Q: The target is the bacterial RNA-binding protein KhpA: MVTMEEELIAYIARALVDRPGEVTVTKSPGEGLEILQLRVASEDVGKVIGKHGRIARALRTLLSASAHASQTRYALEIID

The starting nanobody is: QVQLVESGGGLVQAGDSLRLSCAASGLTSSIDGMGWFRQAPGREREFVASIRRSGGTTYGTDSVKGRFAISRDNAKNTMYLQMNSLKPEDTAVYYCAAVDIPDDGIINLYWGQGTQVTVSS

A: Every structure and outcome discussed here is a computed prediction, and none is a laboratory measurement.

Q: With residues numbered sequentially along each chain, binder L109 in CDR3 rests against target L8 and L62. What does the swap L109Y do?

A: The mutant is predicted to bind worse than the starting design, which remains the baseline. The model cannot place it reliably on the target, so there are no new contacts to read. A rigid ring with a polar tip may fit poorly against the two target leucines.

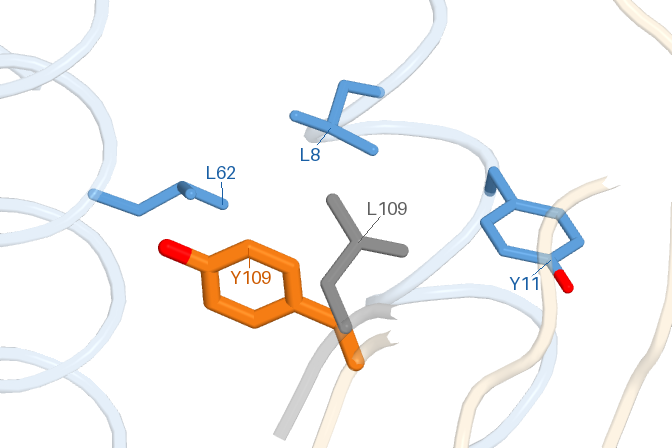
L109Y is shown with the old side chain in gray, the new one in orange, and target L8, Y11 and L62 in blue. Throughout, dashed lines are the polar contacts of just the one model drawn; some don't hold up in repeat predictions, and the text doesn't count them.

Q: Binder D32, in CDR1, has no consistent contact with the target. What about D32W?

A: That swap is predicted to weaken binding, and no dependable complex emerges. The contacts don't explain why, though a bulky tryptophan might disturb the loop.

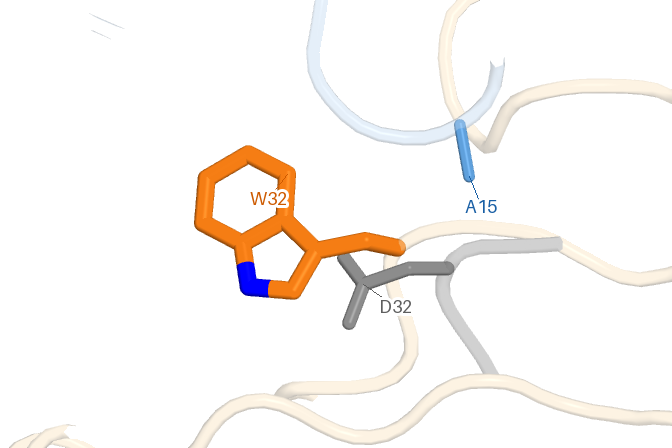
D32W is shown with target A15.

Q: Back at binder L109, which lies against target L8 and L62, how does L109T fare?

A: By the model, it is less likely to bind than the baseline. Its placement is uncertain. Threonine is shorter and more polar than leucine, so it probably covers that hydrophobic patch less well.

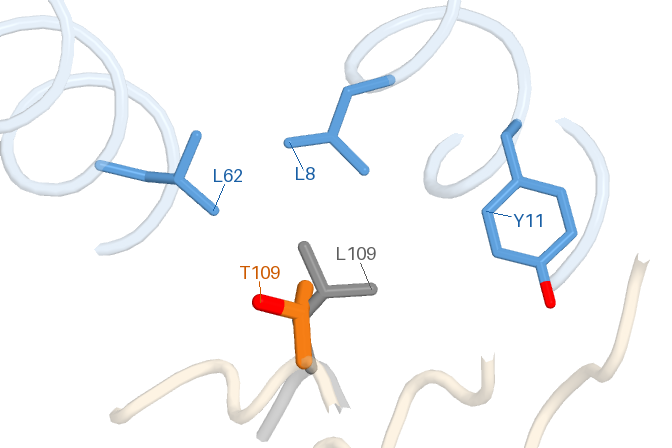
L109T appears alongside target L8, Y11 and L62.

Q: And L109A, replacing the same contact with target L8 and L62?

A: Predicted binding is weaker here too, with no settled pose. A methyl group presumably cannot reach across the patch. Since larger, more polar and smaller replacements all lose, the site seems to suit both the shape and the hydrophobicity of leucine.

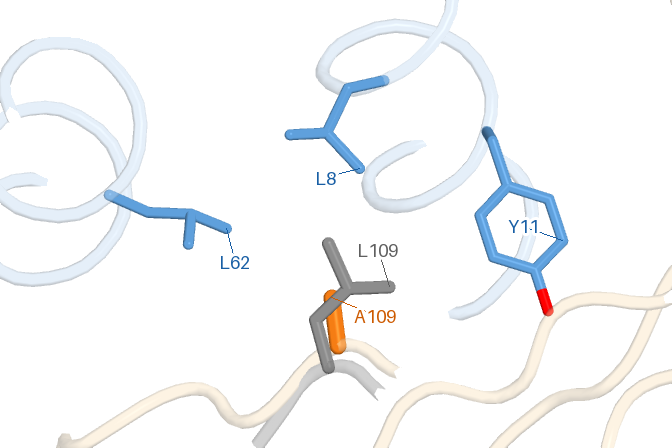
L109A is drawn with target L8, Y11 and L62.

Q: Binder S50, in CDR2, sits against target Y11. What happens with S50L?

A: The mutant is expected to bind worse than the baseline, and the model finds no convincing way to dock it. Leucine can pack well on an aromatic ring, but there may be room here only for a small side chain.

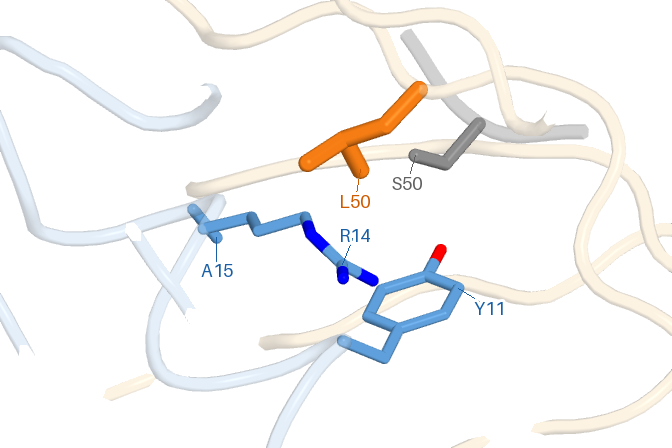
S50L is shown with target Y11, R14 and A15.

Q: Binder G33, in CDR1, just grazes target Y11. What does G33Y give?

A: It gives a design that is less likely to bind, by the model. No trustworthy pose comes with it. One plausible reading is that tyrosine is too large for the space beside target Y11.

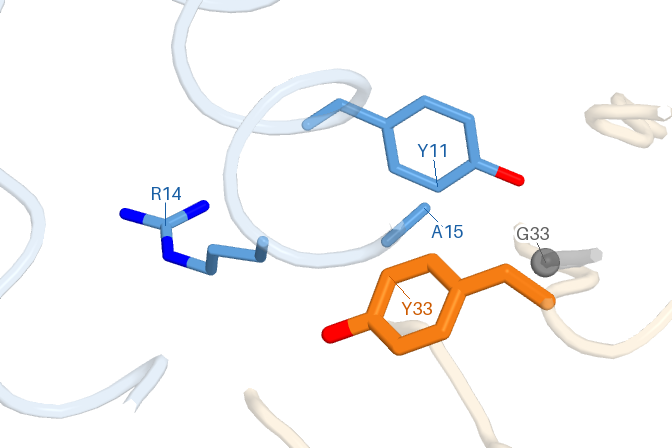
G33Y appears with target Y11, R14 and A15.

Q: In CDR3, binder G105 brushes target R54, I55 and A58. How does G105P compare with the baseline?

A: It is predicted to bind worse, and its position on the target is unresolved. Glycine allows many backbone conformations and proline few, so the swap may keep the loop from taking the shape it needs.

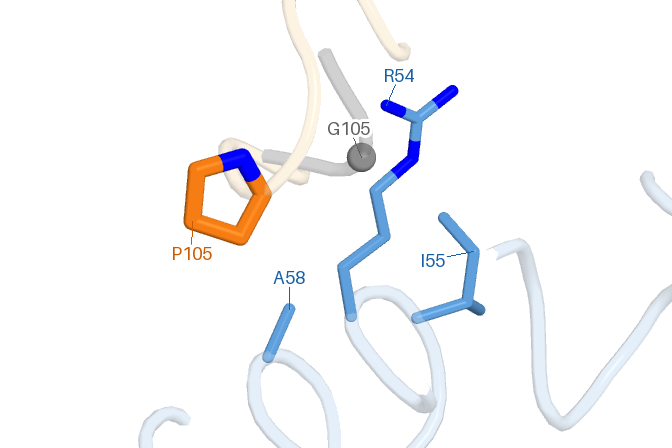
G105P is drawn with target R54, I55 and A58.

Q: Binder S54, in CDR2, has no regular partner on the target. What comes of S54R?

A: This swap is predicted to strengthen binding, and the mutant becomes the baseline. Binder R54 forms a salt bridge with target D18 and a hydrogen bond to the backbone of target V17. Nearby, binder R52 gains a hydrogen bond to the backbone of target R14 and gives up its contact with target A15. Arginine's length and positive charge probably let it engage an acidic spot on a target loop that serine cannot reach.

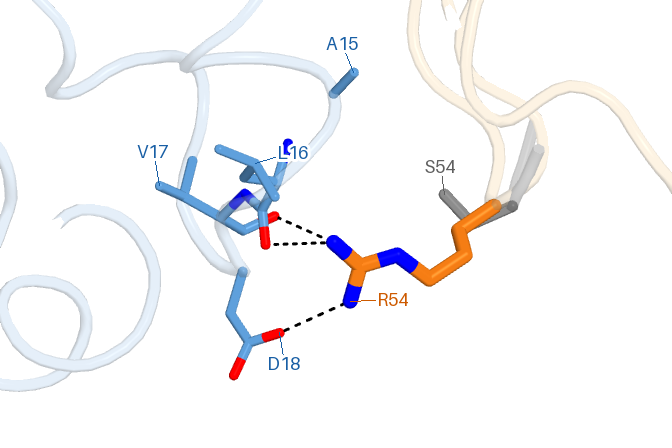
Binder S54R is shown with target A15, L16, V17 and D18.

Q: Binder T58, also in CDR2, leans on target R14. With S54R in place, what does T58S do?

A: The model makes it less likely to bind, so threonine stays. Serine only skims target R14 and P20, although binder F47 gains contact with target Y11. The methyl group that serine lacks likely supplies useful packing against the target arginine.

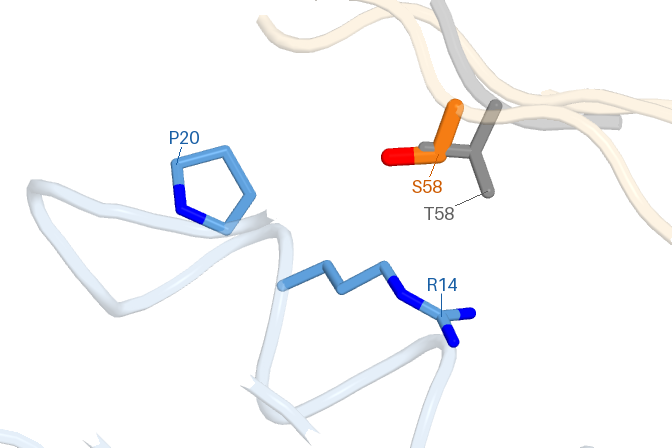
T58S appears with target R14 and P20.

Q: What about G105D, at the binder glycine that lightly touches target R54, I55 and A58?

A: The mutant is predicted to bind better, so the baseline now carries S54R and G105D. Binder D105 lies against target R54 and forms a salt bridge with it. The gain probably comes from pairing opposite charges, and aspartate also leaves the backbone more freedom than proline does.

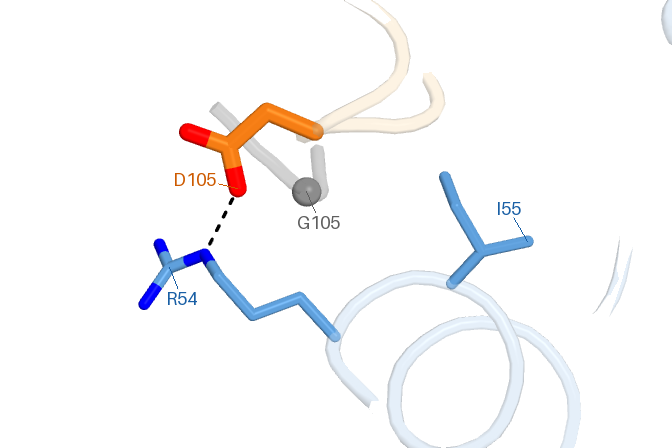
G105D is drawn with target R54 and I55.

Q: In this baseline, binder V99 in CDR3 contacts target Y11 and I12. How does V99T turn out?

A: Predicted binding is much weaker, and valine is kept. Threonine makes a hydrogen bond to target Y11, but valine's packing is gone. Binder A97 also stops packing against target Y11, and binder R52 loses its hydrogen bond to the backbone of target R14. Valine and threonine are nearly the same shape, which suggests that this spot needs a nonpolar surface more than an added hydrogen bond.

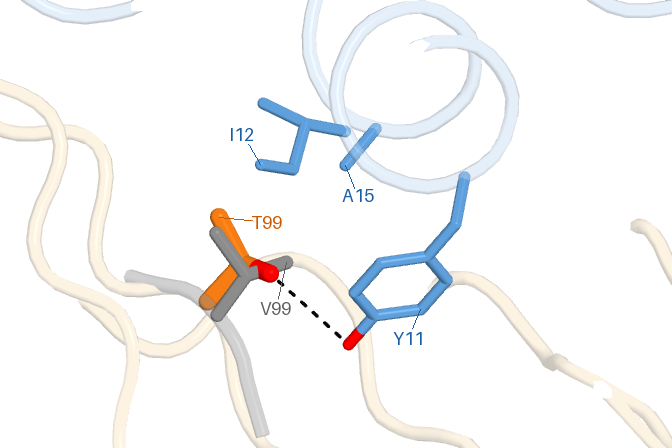
V99T is shown with target Y11, I12 and A15.

Q: Binder T58 still rests on target R14. What does T58S do now that G105D is present?

A: Again it is predicted to weaken binding, leaving the baseline as it is. Serine makes only glancing contact with target R14. The same result in both backgrounds supports the idea that threonine's methyl group matters.

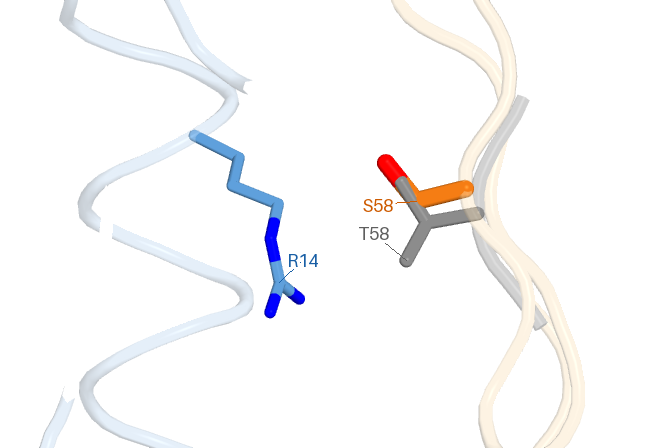
T58S appears beside target R14.

Q: Binder G33 now has a backbone hydrogen bond with target Y11. What is the effect of G33V?

A: By the model, this mutant is far less likely to bind, and it is not carried forward. Valine packs against target Y11 and A15, while binder E44 picks up contact with target T3 and binder F47 with target Y11. However, binder R52 loses its packing against target R14 and P20, and binder R54 loses its salt bridge to target D18. The branched side chain may win local contact at the cost of shifting CDR2 away from its partners.

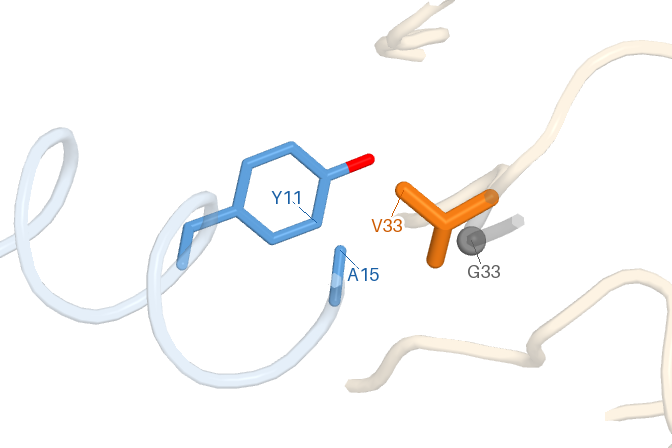
G33V is drawn with target Y11 and A15.

Q: And S50K, at the binder serine that touches target Y11?

A: It is predicted to bind much worse than the baseline, with no reliable docked structure. As with leucine, crowding is a likely cause. Lysine may add the cost of burying a positive charge near target R14.

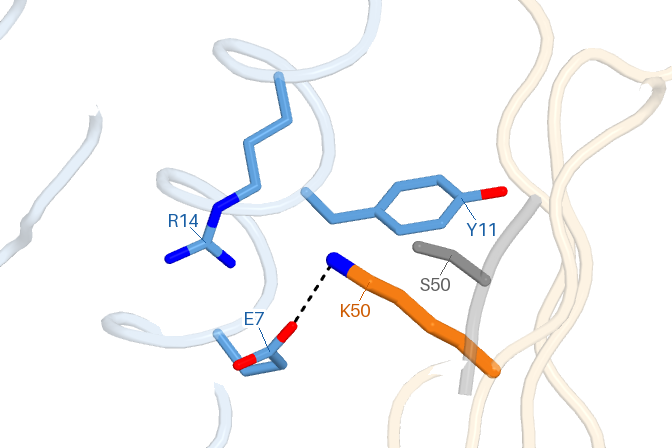
S50K is shown with target E7, Y11 and R14.

Q: Binder D104, in CDR3, makes faint contact with target I55. What does D104S change?

A: Predicted binding is about the same, and the baseline keeps its aspartate. Serine touches target I55 just as lightly, and binder D105 loses its packing against target R54. Position 104 seems peripheral, with a charge that contributes little.

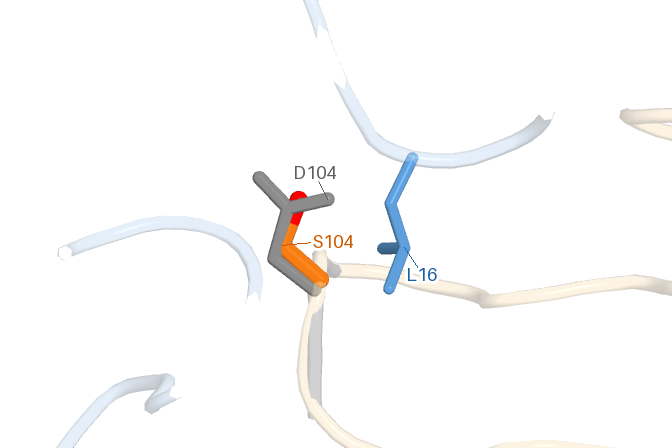
D104S appears with target L16.

Q: What about G33S, at the binder glycine whose backbone hydrogen bond involves target Y11?

A: This mutant is predicted to bind far better and becomes the baseline, with G33S joining S54R and G105D. Serine keeps the backbone hydrogen bond and nestles against target Y11 and A15. Binder I101 also gains contact with target A15, while binder R52 stops packing against target R14 and binder V99 against target I12.

Valine at position 33 touches the same target residues, so those contacts alone cannot explain the gain. Serine is probably small enough to fill the gap while sparing the salt bridge to target D18, whereas valine and tyrosine seem to overfill it.

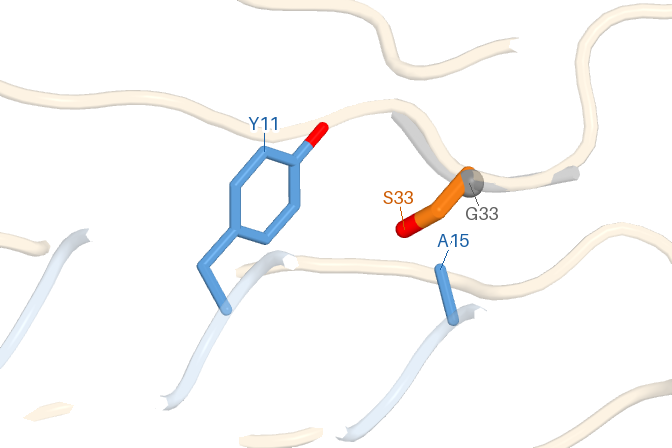
G33S is drawn with target Y11 and A15.

Q: Binder G35, in CDR1, also has a backbone hydrogen bond with target Y11. How does G35R fare?

A: The swap is predicted to weaken binding greatly, so glycine stays. The model cannot settle on a pose for the mutant. A long, charged side chain probably intrudes on the space that target Y11 occupies.

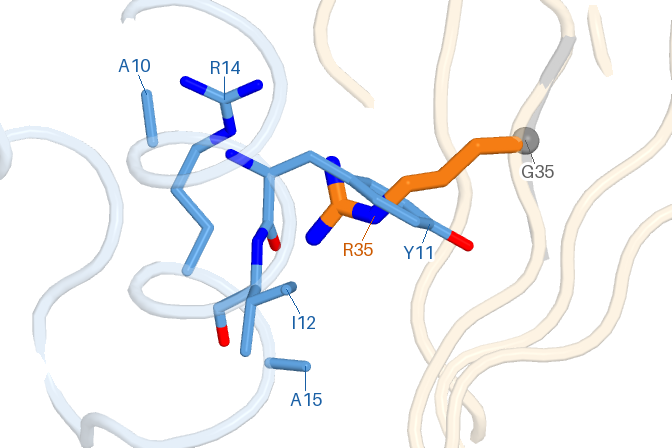
G35R is laid onto the earlier design's pose, with target A10, Y11, I12, R14 and A15.

Q: Which design comes out best overall?

A: The one carrying G33S, S54R and G105D. It is predicted to bind far better than the starting nanobody, and its interface is modelled with confidence. Its sequence is: QVQLVESGGGLVQAGDSLRLSCAASGLTSSIDSMGWFRQAPGREREFVASIRRRGGTTYGTDSVKGRFAISRDNAKNTMYLQMNSLKPEDTAVYYCAAVDIPDDDIINLYWGQGTQVTVSS

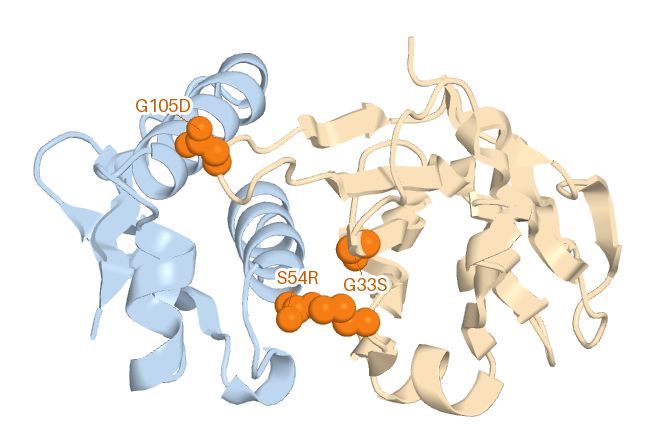
The whole final complex is shown with the target in pale blue, the binder in pale orange, and the side chains from G33S, S54R and G105D as orange spheres.

Q: So what does this target want from a binder?

A: The predictions favor a close fit around target Y11. Binder S33, G35 and A97 hold it through backbone hydrogen bonds, and binder F37, S50 and V99 help enclose it. Among the residues compared, small ones do best here: serine at 33 and 50, and glycine at 35. Position 99 favors nonpolar valine.

They also favor hydrophobic cover for the target's helices. Binder L109 meets target L8 and L62, and leucine beats each alternative tried. Binder I107 spans target I12, I55, A58, L59 and L62, binder I101 covers target A15 and L16, and binder R45 and W111 lie against target M4, though no swap tests those positions.

Around that core, the predictions favor complementary charges: arginine at binder 54 for target D18, and aspartate at binder 105 for target R54. Threonine at binder 58 keeps the packing against target R14.

The changes to avoid, by the model, are bulk beside target Y11, polar replacements at binder 99 or 109, trimming binder 58 or 109, and proline at binder 105.